# An antibody Fv against pilus assembly protein PilZ

A leucine at the very end of the target chain marked one edge of this site on pilus assembly protein PilZ. From there the site ran across a strand and loop to a helical face of mixed hydrophobic and charged residues.

Target sequence: MEIMEQRRFRRVSFVTESFIAAGNQRLKATLEDLSLRGALLTLAEEPPFAPGDSCSVSIALANSNIVLEFEAEVAHLRGMQVGVKIVRIDLDSMTHLRSIIEFNSAEPDEVRKELSFL

Starting Fv: VH: EVQLVESGGGLVQPGGSLRLSCAASGFTIRNKAMNWVRQAPGKGLEWVGEILNLDPYQTTHYAESVKGRFTISRDDSKNSLYLQMNSLKTEDTAVYYCARLTGSKYDSSGEFIGKPPWGQGTTVTVSS VL: DIVMTQTPLSLSVTPGQPASISCKSSQSLTLFANLTFLNWVLQKPGQSPQRLIYEASNRDSGVPDRFSGSGSGTDFTLKISRVEAEDVGVYYCMQILLNPTFGQGTKLEIK

Predicted starting complex, target first:
Amino acid sequence: MEIMEQRRFRRVSFVTESFIAAGNQRLKATLEDLSLRGALLTLAEEPPFAPGDSCSVSIALANSNIVLEFEAEVAHLRGMQVGVKIVRIDLDSMTHLRSIIEFNSAEPDEVRKELSFL
Amino acid sequence: EVQLVESGGGLVQPGGSLRLSCAASGFTIRNKAMNWVRQAPGKGLEWVGEILNLDPYQTTHYAESVKGRFTISRDDSKNSLYLQMNSLKTEDTAVYYCARLTGSKYDSSGEFIGKPPWGQGTTVTVSS
Amino acid sequence: DIVMTQTPLSLSVTPGQPASISCKSSQSLTLFANLTFLNWVLQKPGQSPQRLIYEASNRDSGVPDRFSGSGSGTDFTLKISRVEAEDVGVYYCMQILLNPTFGQGTKLEIK
């Protein structure tokens, strides 16, 4: 279906500590928002990344010692912000991601429908 | 030893209510999605519902056949999962299992944790 | 709901011979080109179900290497290279992408 290229995944504001790693660098970041497809991160300095770079992301879930982890590709950069697209995620992290998005969404049933476009 | 033990099954008339409990030992249910699955006599497995796990981000999902009648809850301090069943029908007659259906045999740090457990089941009979 | 279809629904196998069970889903269970939300579960006579295979092909601990899972998308297969008496029971495929659903089950017996 041609509309897949135009589809938007719902983003929820979810501010927490995170890390982004590429090559031999692991940088502390702040997660700004999150969707089933990707995340927006803010670094303390201008990111040493380019669109298309492979990276890994870990997101600390406060008060639980849970770390949500995935492999990603850098999608865009804007100042200190890095937008990433999820490329690989394990089942436990996917379950955590679903929980976060659905709980923080005004329309959790619509979020679930997005799973079919991943 | 990792274990799930269900209790609270029994005989109930149609329209009645029953509350099932599931006690976990050997692991903590905190931060793990937990599920109820049932099996009618002589039939296959049917998923009943889930409660997703992130304190405080708990959401529930239910099979259409039980939606509005069944409620899943958890008490992480007691390491327990519950199923409240209301407006019971004869079609709800089954063995009810609590289970962890998701997850690899490793945790997020790469440590081996074994396969997700299923309980031994508790029988619910809905009959007049 | 995602419909899971198993074939065959029953197998009678001479010990030492191979067995193969097919599972098809009504929509793809593979996300991100590589994560597959398909498990295989065995329920031995008089016992609770137990998971054998997760993510289509990963054996759980304690599962003999004569069990293998394969497939992606909508088509999946469980193979047992040499059936043993302890393998009797009902095998289910199940998806965990959306609200979990199970195949009808395949009953394996020794003849």
């Amino acid at each position: 279906m041609e509309i897949m290229e135009q589809r938007r995944f719902r983003r929820v504001s979810f501010v927490t500590e995170s890390f982004i790693a590429a090559g031999n660098q692991r940088l502390k970041a702040t997660l700004e928002d999150l969707s089933l497809r990707g995340a927006l991160l803010t670094l303390a300095e201008e990111p040493p990344f380019a669109p298309g770079d492979s990276c890994s992301v870990s997101i600390a879930l406060a008060n639980s010692n849970i770390v949500l982890e995935f492999e990603a590709e850098v999608a865009h950069l804007r100042g200190m912000q890095v937008g990433v697209k999820i490329v690989r995620i394990d089942l436990d992290s996917m379950t955590h991601l679903r929980s976060i998005i659905e709980f923080n969404s005004a329309e959790p049933d619509e979020v679930r429908k997005e799973l079919s476009f991943l | 030893e990792v274990q799930l033990v269900e209790s609270g099954g029994g005989l109930v008339q149609p329209g009645g209510s029953l509350r099932l409990s599931c006690a976990a030992s050997g692991f903590t249910i905190r931060n793990k999605a937990m599920n109820w699955v049932r099996q009618a006599p002589g039939k296959g497995l049917e998923w009943v519902g889930e409660i997703l796990n992130l304190d405080p981000y708990q959401t529930t999902h239910y099979a259409e056949s039980v939606k509005g009648r069944f409620t899943i809850s958890r008490d992480d301090s007691k390491n327990s999962l519950y199923l409240q069943m209301n407006s019971l029908k004869t079609e709800d007659t089954a063995v009810y299992y609590c289970a962890r259906l998701t997850g690899s045999k490793y945790d997020s740090s790469g440590e081996f944790i074994g396969k997700p457990p299923w309980g031994q089941g508790t029988t619910v009979t809905v009959s007049s | 709901d995602i419909v899971m279809t198993q074939t065959p629904l029953s197998l009678s196998v001479t010990p030492g011979q191979p067995a193969s069970i097919s599972c098809k889903s009504s929509q793809s269970l593979t996300l991100f080109a590589n994560l597959t939300f398909l498990n295989w579960v065995l329920q031995k006579p008089g016992q609770s179900p137990q998971r054998l295979i997760y993510e289509a092909s990963n054996r759980d601990s304690g599962v003999p290497d004569r069990f293998s899972g394969s497939g992606s998308g909508t088509d999946f297969t469980l193979k047992i290279s040499r059936v043993e008496a302890e393998d009797v029971g009902v095998y289910y495929c199940m998806q965990i992408l959306l609200n979990p659903t199970f195949g009808q089950g395949t009953k394996l017996e020794i003849k």

All structures were computed, and every change in binding reflects how a prediction rated the variant's interface, not a measurement. Numbering is sequential along each chain. Binder residues are marked VH or VL, and unmarked residues belong to the target.

In the starting model, VL CDR1 covered target Ile86 through Met94 and the terminal Leu118, while VH CDR2 lay against the helix carrying His96, Ile100 and Phe103. Each mutant was made from, and compared with, the best design so far. Mutations were carried forward only where stated.

## 1. VL Asn99

VL asparagine 99 to histidine, in CDR3, was predicted to make a far worse binder. The asparagine had hydrogen-bonded to target Arg112, and the mutant could not be placed reliably. The bulkier ring may have been unable to present an acceptor where the amide did.

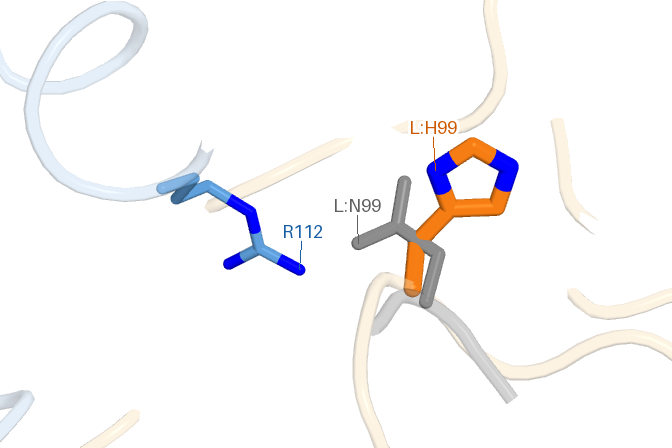
VL asparagine 99 (gray) to histidine (orange), with target Arg112 in blue. Each close-up shows one of several predicted models, with close polar atoms joined by dashes; the text counts only contacts that most of the models share.

## 2. VH Leu52

The binder with VH leucine 52 to histidine was expected to bind about as avidly as the best design so far. This CDR2 leucine had only grazed Thr95, Ser99 and Glu102. Histidine packed against Thr95, His96 and Ser99 and hydrogen-bonded to the serine, but the cost of burying a polar ring may have offset those contacts.

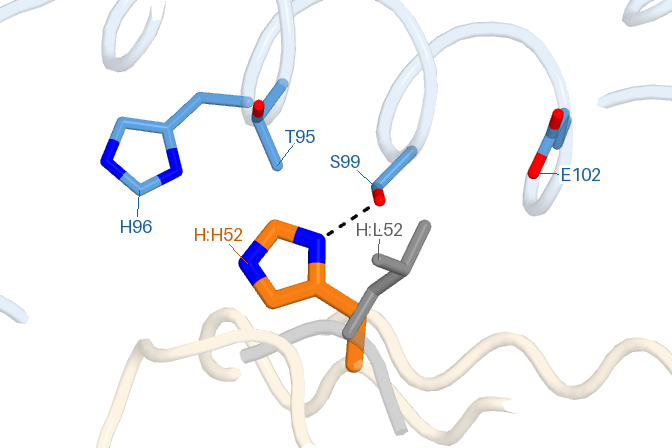
VH leucine 52 to histidine, with target Thr95, His96, Ser99 and Glu102.

## 3. VH Tyr57

The VH tyrosine 57 to alanine mutant behaved in the prediction as a severely compromised binder. The CDR2 tyrosine had rested against Phe14 and Phe103, an aromatic patch on the target. Alanine removed the ring, but no dependable pose emerged to show whether that caused the loss.

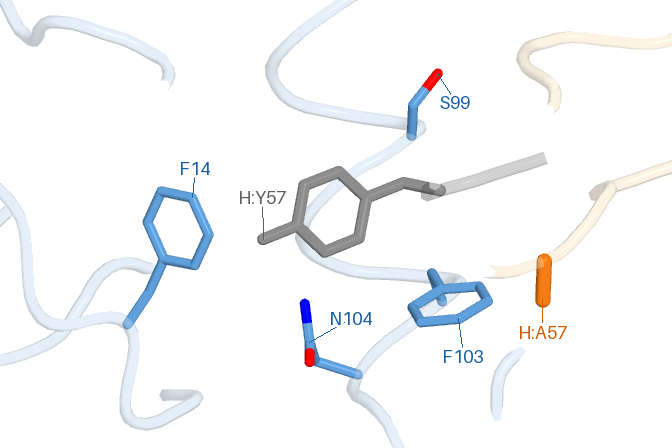
VH tyrosine 57 to alanine, laid onto the earlier pose, with target Phe14 and Phe103.

## 4. VH Ser108

Modeling suggested that, on mutation of VH serine 108 to tyrosine, the binder lost affinity. The serine sat in CDR3 at the rim of the interface, just reaching Val67 and Glu69. A large ring may have been hard to accommodate there, although the mutant's placement was too uncertain to tell.

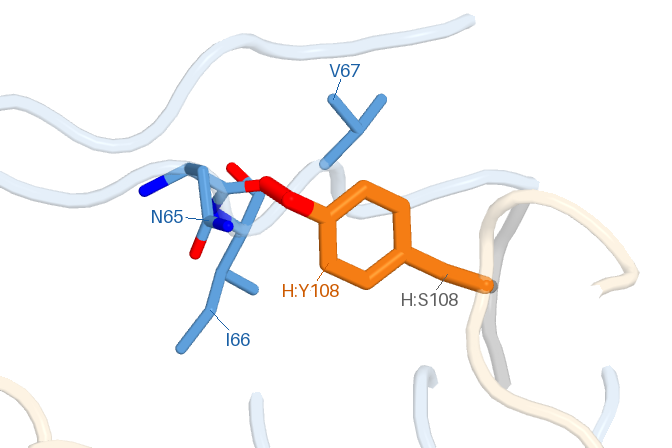
VH serine 108 to tyrosine, with target Asn65, Ile66 and Val67.

## 5. VL Phe32

With VL phenylalanine 32 to proline in place, predicted binding was far weaker. This CDR1 phenylalanine had nestled against Ile86, Val87, Ile89 and Leu118, and its backbone had hydrogen-bonded to that of Leu118. The mutant had no trustworthy pose. Proline lacks both the aromatic ring and a backbone NH, so it could have disturbed packing and loop geometry together.

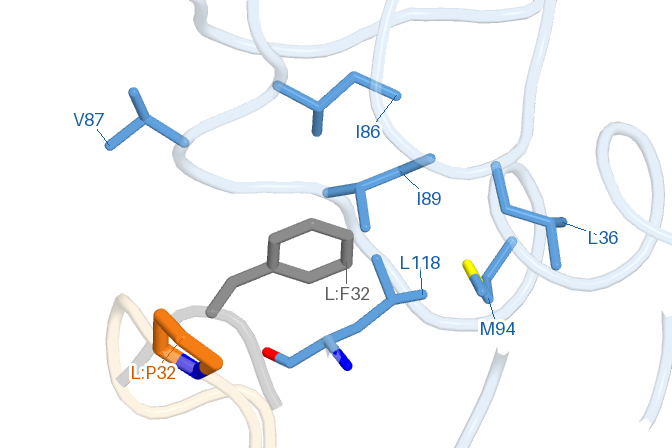
VL phenylalanine 32 to proline, laid onto the earlier pose, with target Ile86, Val87, Ile89 and Leu118.

## 6. VL Phe32 and VL Asn99

The mutant combining VL phenylalanine 32 to methionine with VL asparagine 99 to histidine was predicted to bind far less strongly. It replaced both the ring beside Leu118 and the amide bonded to Arg112, and its position on the target was unresolved. The histidine alone had already caused a large predicted loss, so methionine could not be judged separately.

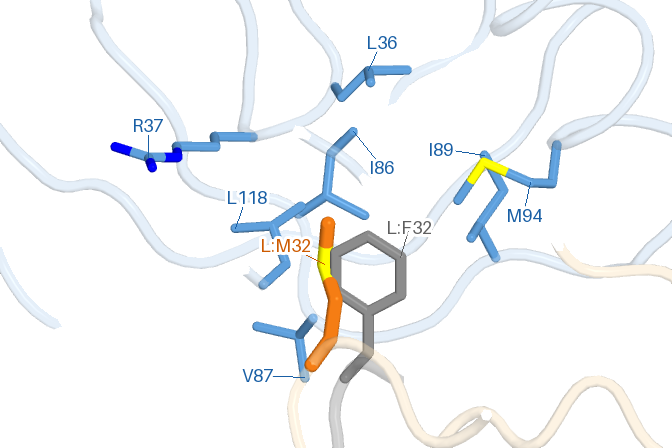
VL phenylalanine 32 to methionine, with target Ile86, Val87, Ile89 and Leu118.

## 7. VH Tyr57

VH tyrosine 57 to glycine was predicted to be a neutral change. Packing against Phe14 and Phe103 dwindled to a faint contact with Phe103, and VH Leu54 left His96. Meanwhile VH His61 gained a hydrogen bond to Asp109 and VL Leu35 reached Met94, which may have compensated. The contacts did not explain why glycine allowed this adjustment when alanine fared so poorly.

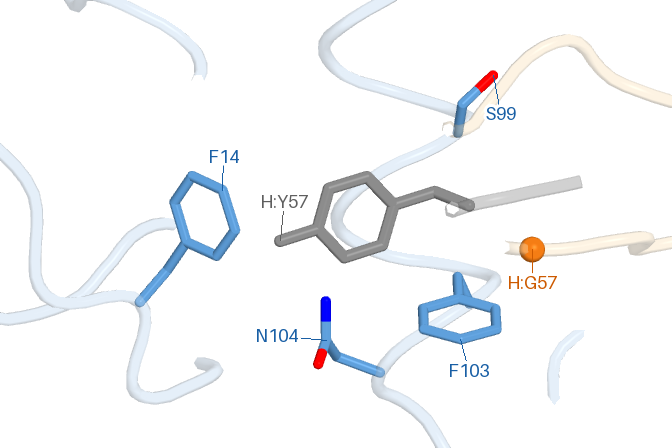
VH tyrosine 57 to glycine, with target Phe14 and Phe103.

## 8. VL Phe32

The binder with VL phenylalanine 32 to valine was expected to bind far less avidly. No reliable complex was obtained. Valine is hydrophobic but short and branched, and presumably could not span the space from Ile86 and Ile89 to Leu118 as the ring had.

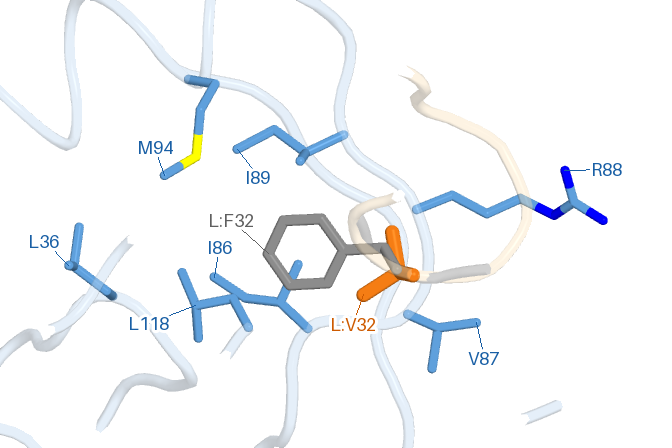
VL phenylalanine 32 to valine, with target Ile86, Val87, Ile89 and Leu118.

## 9. VH Ser108

The VH serine 108 to aspartate mutant behaved in the model as a binder equivalent to the best design so far. Aspartate exchanged the serine's glancing contacts with Val67 and Glu69 for packing against Ile66, and VL Leu31 picked up Leu115. This rim position seemed to accept a small polar residue more readily than tyrosine.

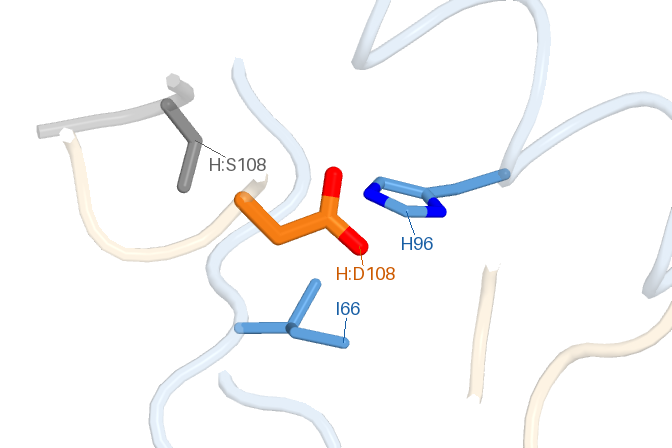
VH serine 108 to aspartate, with the earlier binder laid onto the new pose beside target Ile66 and His96.

## 10. VL Phe32

Modeling suggested that VL phenylalanine 32 to lysine cost the binder a great deal of affinity. The mutant's pose was uncertain. Lysine would have brought a charge to the nonpolar side chains of Ile86, Ile89 and Leu118, and its thin chain was probably a poor substitute for a flat ring.

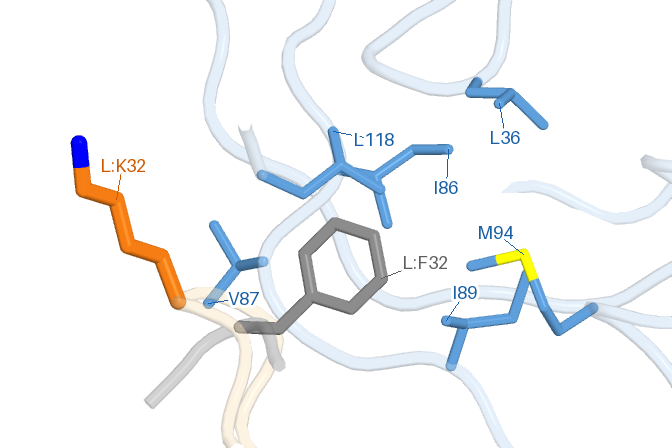
VL phenylalanine 32 to lysine, with target Ile86, Val87, Ile89 and Leu118.

## 11. VH Leu52

With VH leucine 52 to glutamine in place, computed binding was about the same. Glutamine hydrogen-bonded to Ser99 and Glu102, which leucine had scarcely reached. VH Asn53 gained hydrogen bonds to His96 and Ser99, and VH Tyr57 met Ser99, while VL Glu55 lost Leu91. As with histidine, a richer polar network along this helix brought no clear benefit.

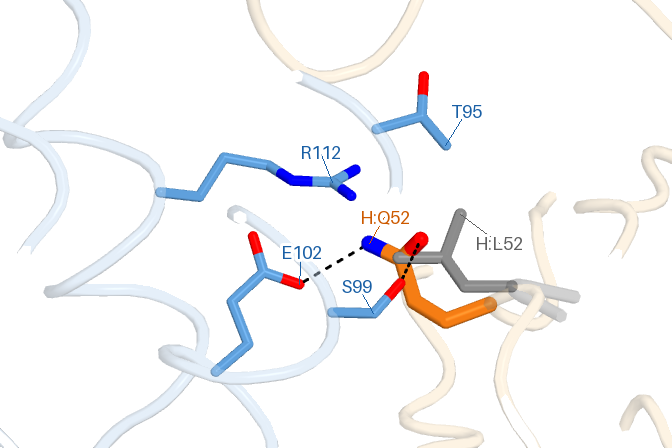
VH leucine 52 to glutamine, with target Thr95, Ser99 and Glu102.

## 12. VH Tyr57

The VH tyrosine 57 to isoleucine mutant was predicted to bind more strongly, and it became the best design so far. Isoleucine kept the contacts with Phe14 and Phe103 and added Ile100, suggesting that a compact, branched side chain fitted this hydrophobic patch better than the long phenol.

Its neighbors shifted too. VH Asn31 traded packing against Ile66 for a backbone hydrogen bond to His96, VH Leu52 settled against His96, and VH Leu54 reached Val67.

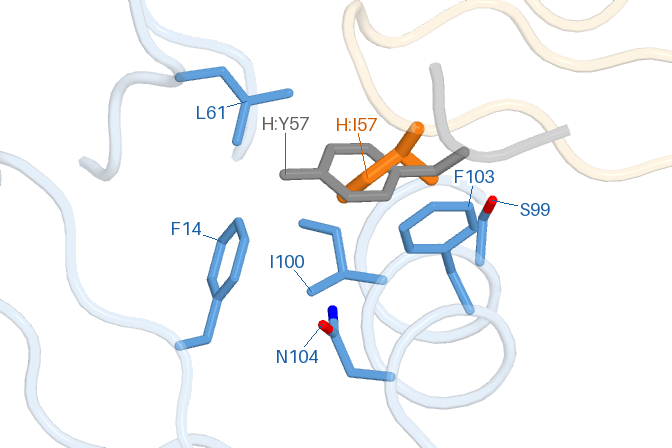
VH tyrosine 57 to isoleucine, with target Phe14, Ile100 and Phe103.

## 13. VL Leu31 and VL Asn34

VL leucine 31 to tryptophan, together with VL asparagine 34 to aspartate, was predicted to make a far worse binder. In CDR1, the leucine had lain against Leu118 and the asparagine had brushed Val87 and Arg88. Crowding by tryptophan or the new charge could have upset the loop, but without single mutants or a credible pose, neither could be blamed.

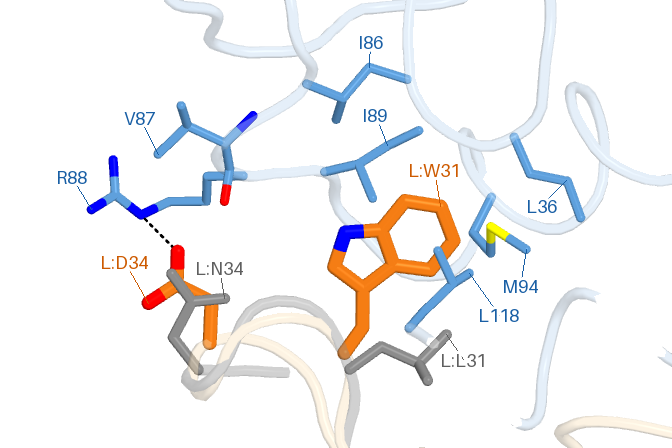
VL leucine 31 to tryptophan and VL asparagine 34 to aspartate, with target Val87, Arg88 and Leu118.

## 14. VH Arg30 and VL Asn99

The binder with VH arginine 30 to serine and VL asparagine 99 to leucine was expected to bind far less avidly. It could not be positioned with confidence. The CDR1 arginine had made no consistent target contact, whereas the asparagine had bonded to Arg112, which a leucine side chain cannot do. Losing that bond was a plausible cause, though the paired mutations left it unproven.

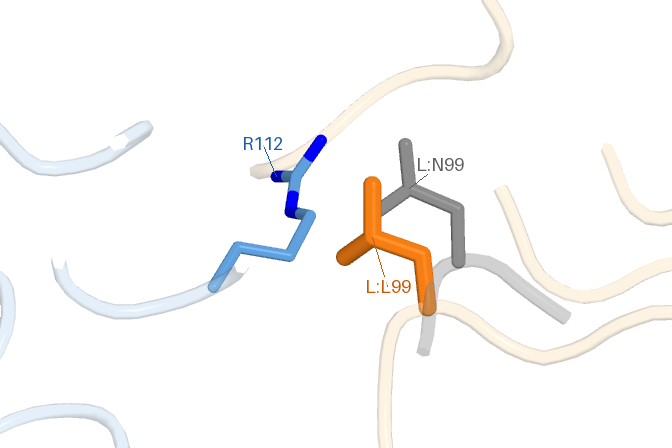
VL asparagine 99 to leucine, with target Arg112.

## 15. VH Ala33 and VH Thr102

The mutant with VH alanine 33 to leucine and VH threonine 102 to glycine behaved in the prediction as an improved binder, and both mutations were carried forward. In CDR1, leucine packed against Thr95, which alanine had hardly reached. In CDR3, glycine gave up the threonine's hydrogen bond to Asp92 and only skimmed Leu91.

Elsewhere, VH Glu50 gained a salt bridge with Arg112, and VH Leu54 lost Val67. Better filling beside Thr95, a more flexible CDR3, or both may have produced the gain.

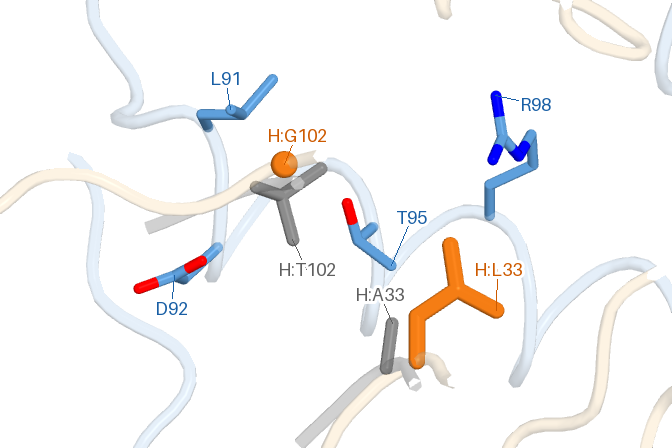
VH alanine 33 to leucine and VH threonine 102 to glycine, with target Leu91, Asp92 and Thr95.

## 16. VL Phe32

Modeling suggested that, on mutation of VL phenylalanine 32 to asparagine, the binder lost affinity. In the best design so far, the ring lay against Arg37, Ile86, Ile89 and Leu118. Asparagine kept only the packing with Leu118 and lost the backbone hydrogen bond, consistent with a side chain too small and polar for this surface.

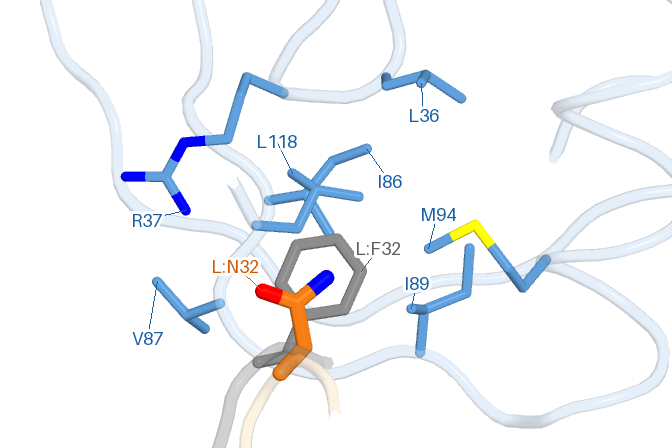
VL phenylalanine 32 to asparagine, with target Arg37, Ile86, Ile89 and Leu118.

## The best design and what the target wants

Mutant 15 was the best overall, carrying VH alanine 33 to leucine, VH tyrosine 57 to isoleucine and VH threonine 102 to glycine. Its predicted binding was far better than that of the starting Fv, and its interface was modeled with moderate confidence.

Final Fv: VH: EVQLVESGGGLVQPGGSLRLSCAASGFTIRNKLMNWVRQAPGKGLEWVGEILNLDPIQTTHYAESVKGRFTISRDDSKNSLYLQMNSLKTEDTAVYYCARLGGSKYDSSGEFIGKPPWGQGTTVTVSS VL: DIVMTQTPLSLSVTPGQPASISCKSSQSLTLFANLTFLNWVLQKPGQSPQRLIYEASNRDSGVPDRFSGSGSGTDFTLKISRVEAEDVGVYYCMQILLNPTFGQGTKLEIK

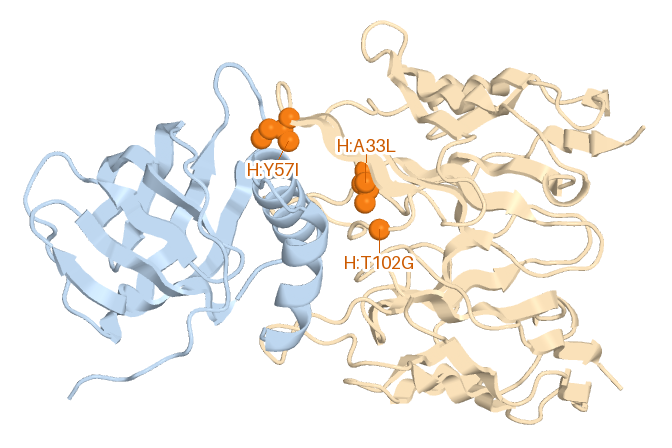
The whole final complex, with the target pale blue, the binder pale orange and the side chains changed from the start as orange spheres.

On VL, the predictions favored the aromatic ring of VL Phe32 between target Ile86, Ile89 and Leu118, and the amide of VL Asn99 facing Arg112. VL Leu35 and VL Phe37 covered Leu91 and Met94, although neither was varied.

On VH, they favored branched, hydrophobic VH Ile57 against Phe14, Ile100 and Phe103, and VH Leu33 beside Thr95 when paired with VH Gly102. Salt bridges from VH Glu50 to Arg112 and from VH Arg100 to Asp92 flanked this packing, but went untested.

Extra hydrogen bonds from VH position 52 offered no clear predicted advantage. The predictions argued against alanine at VH 57, tyrosine at VH 108, histidine at VL 99, and tryptophan at VL 31 combined with aspartate at VL 34. Most consistently, they argued against replacing VL Phe32 with a smaller, polar or charged residue.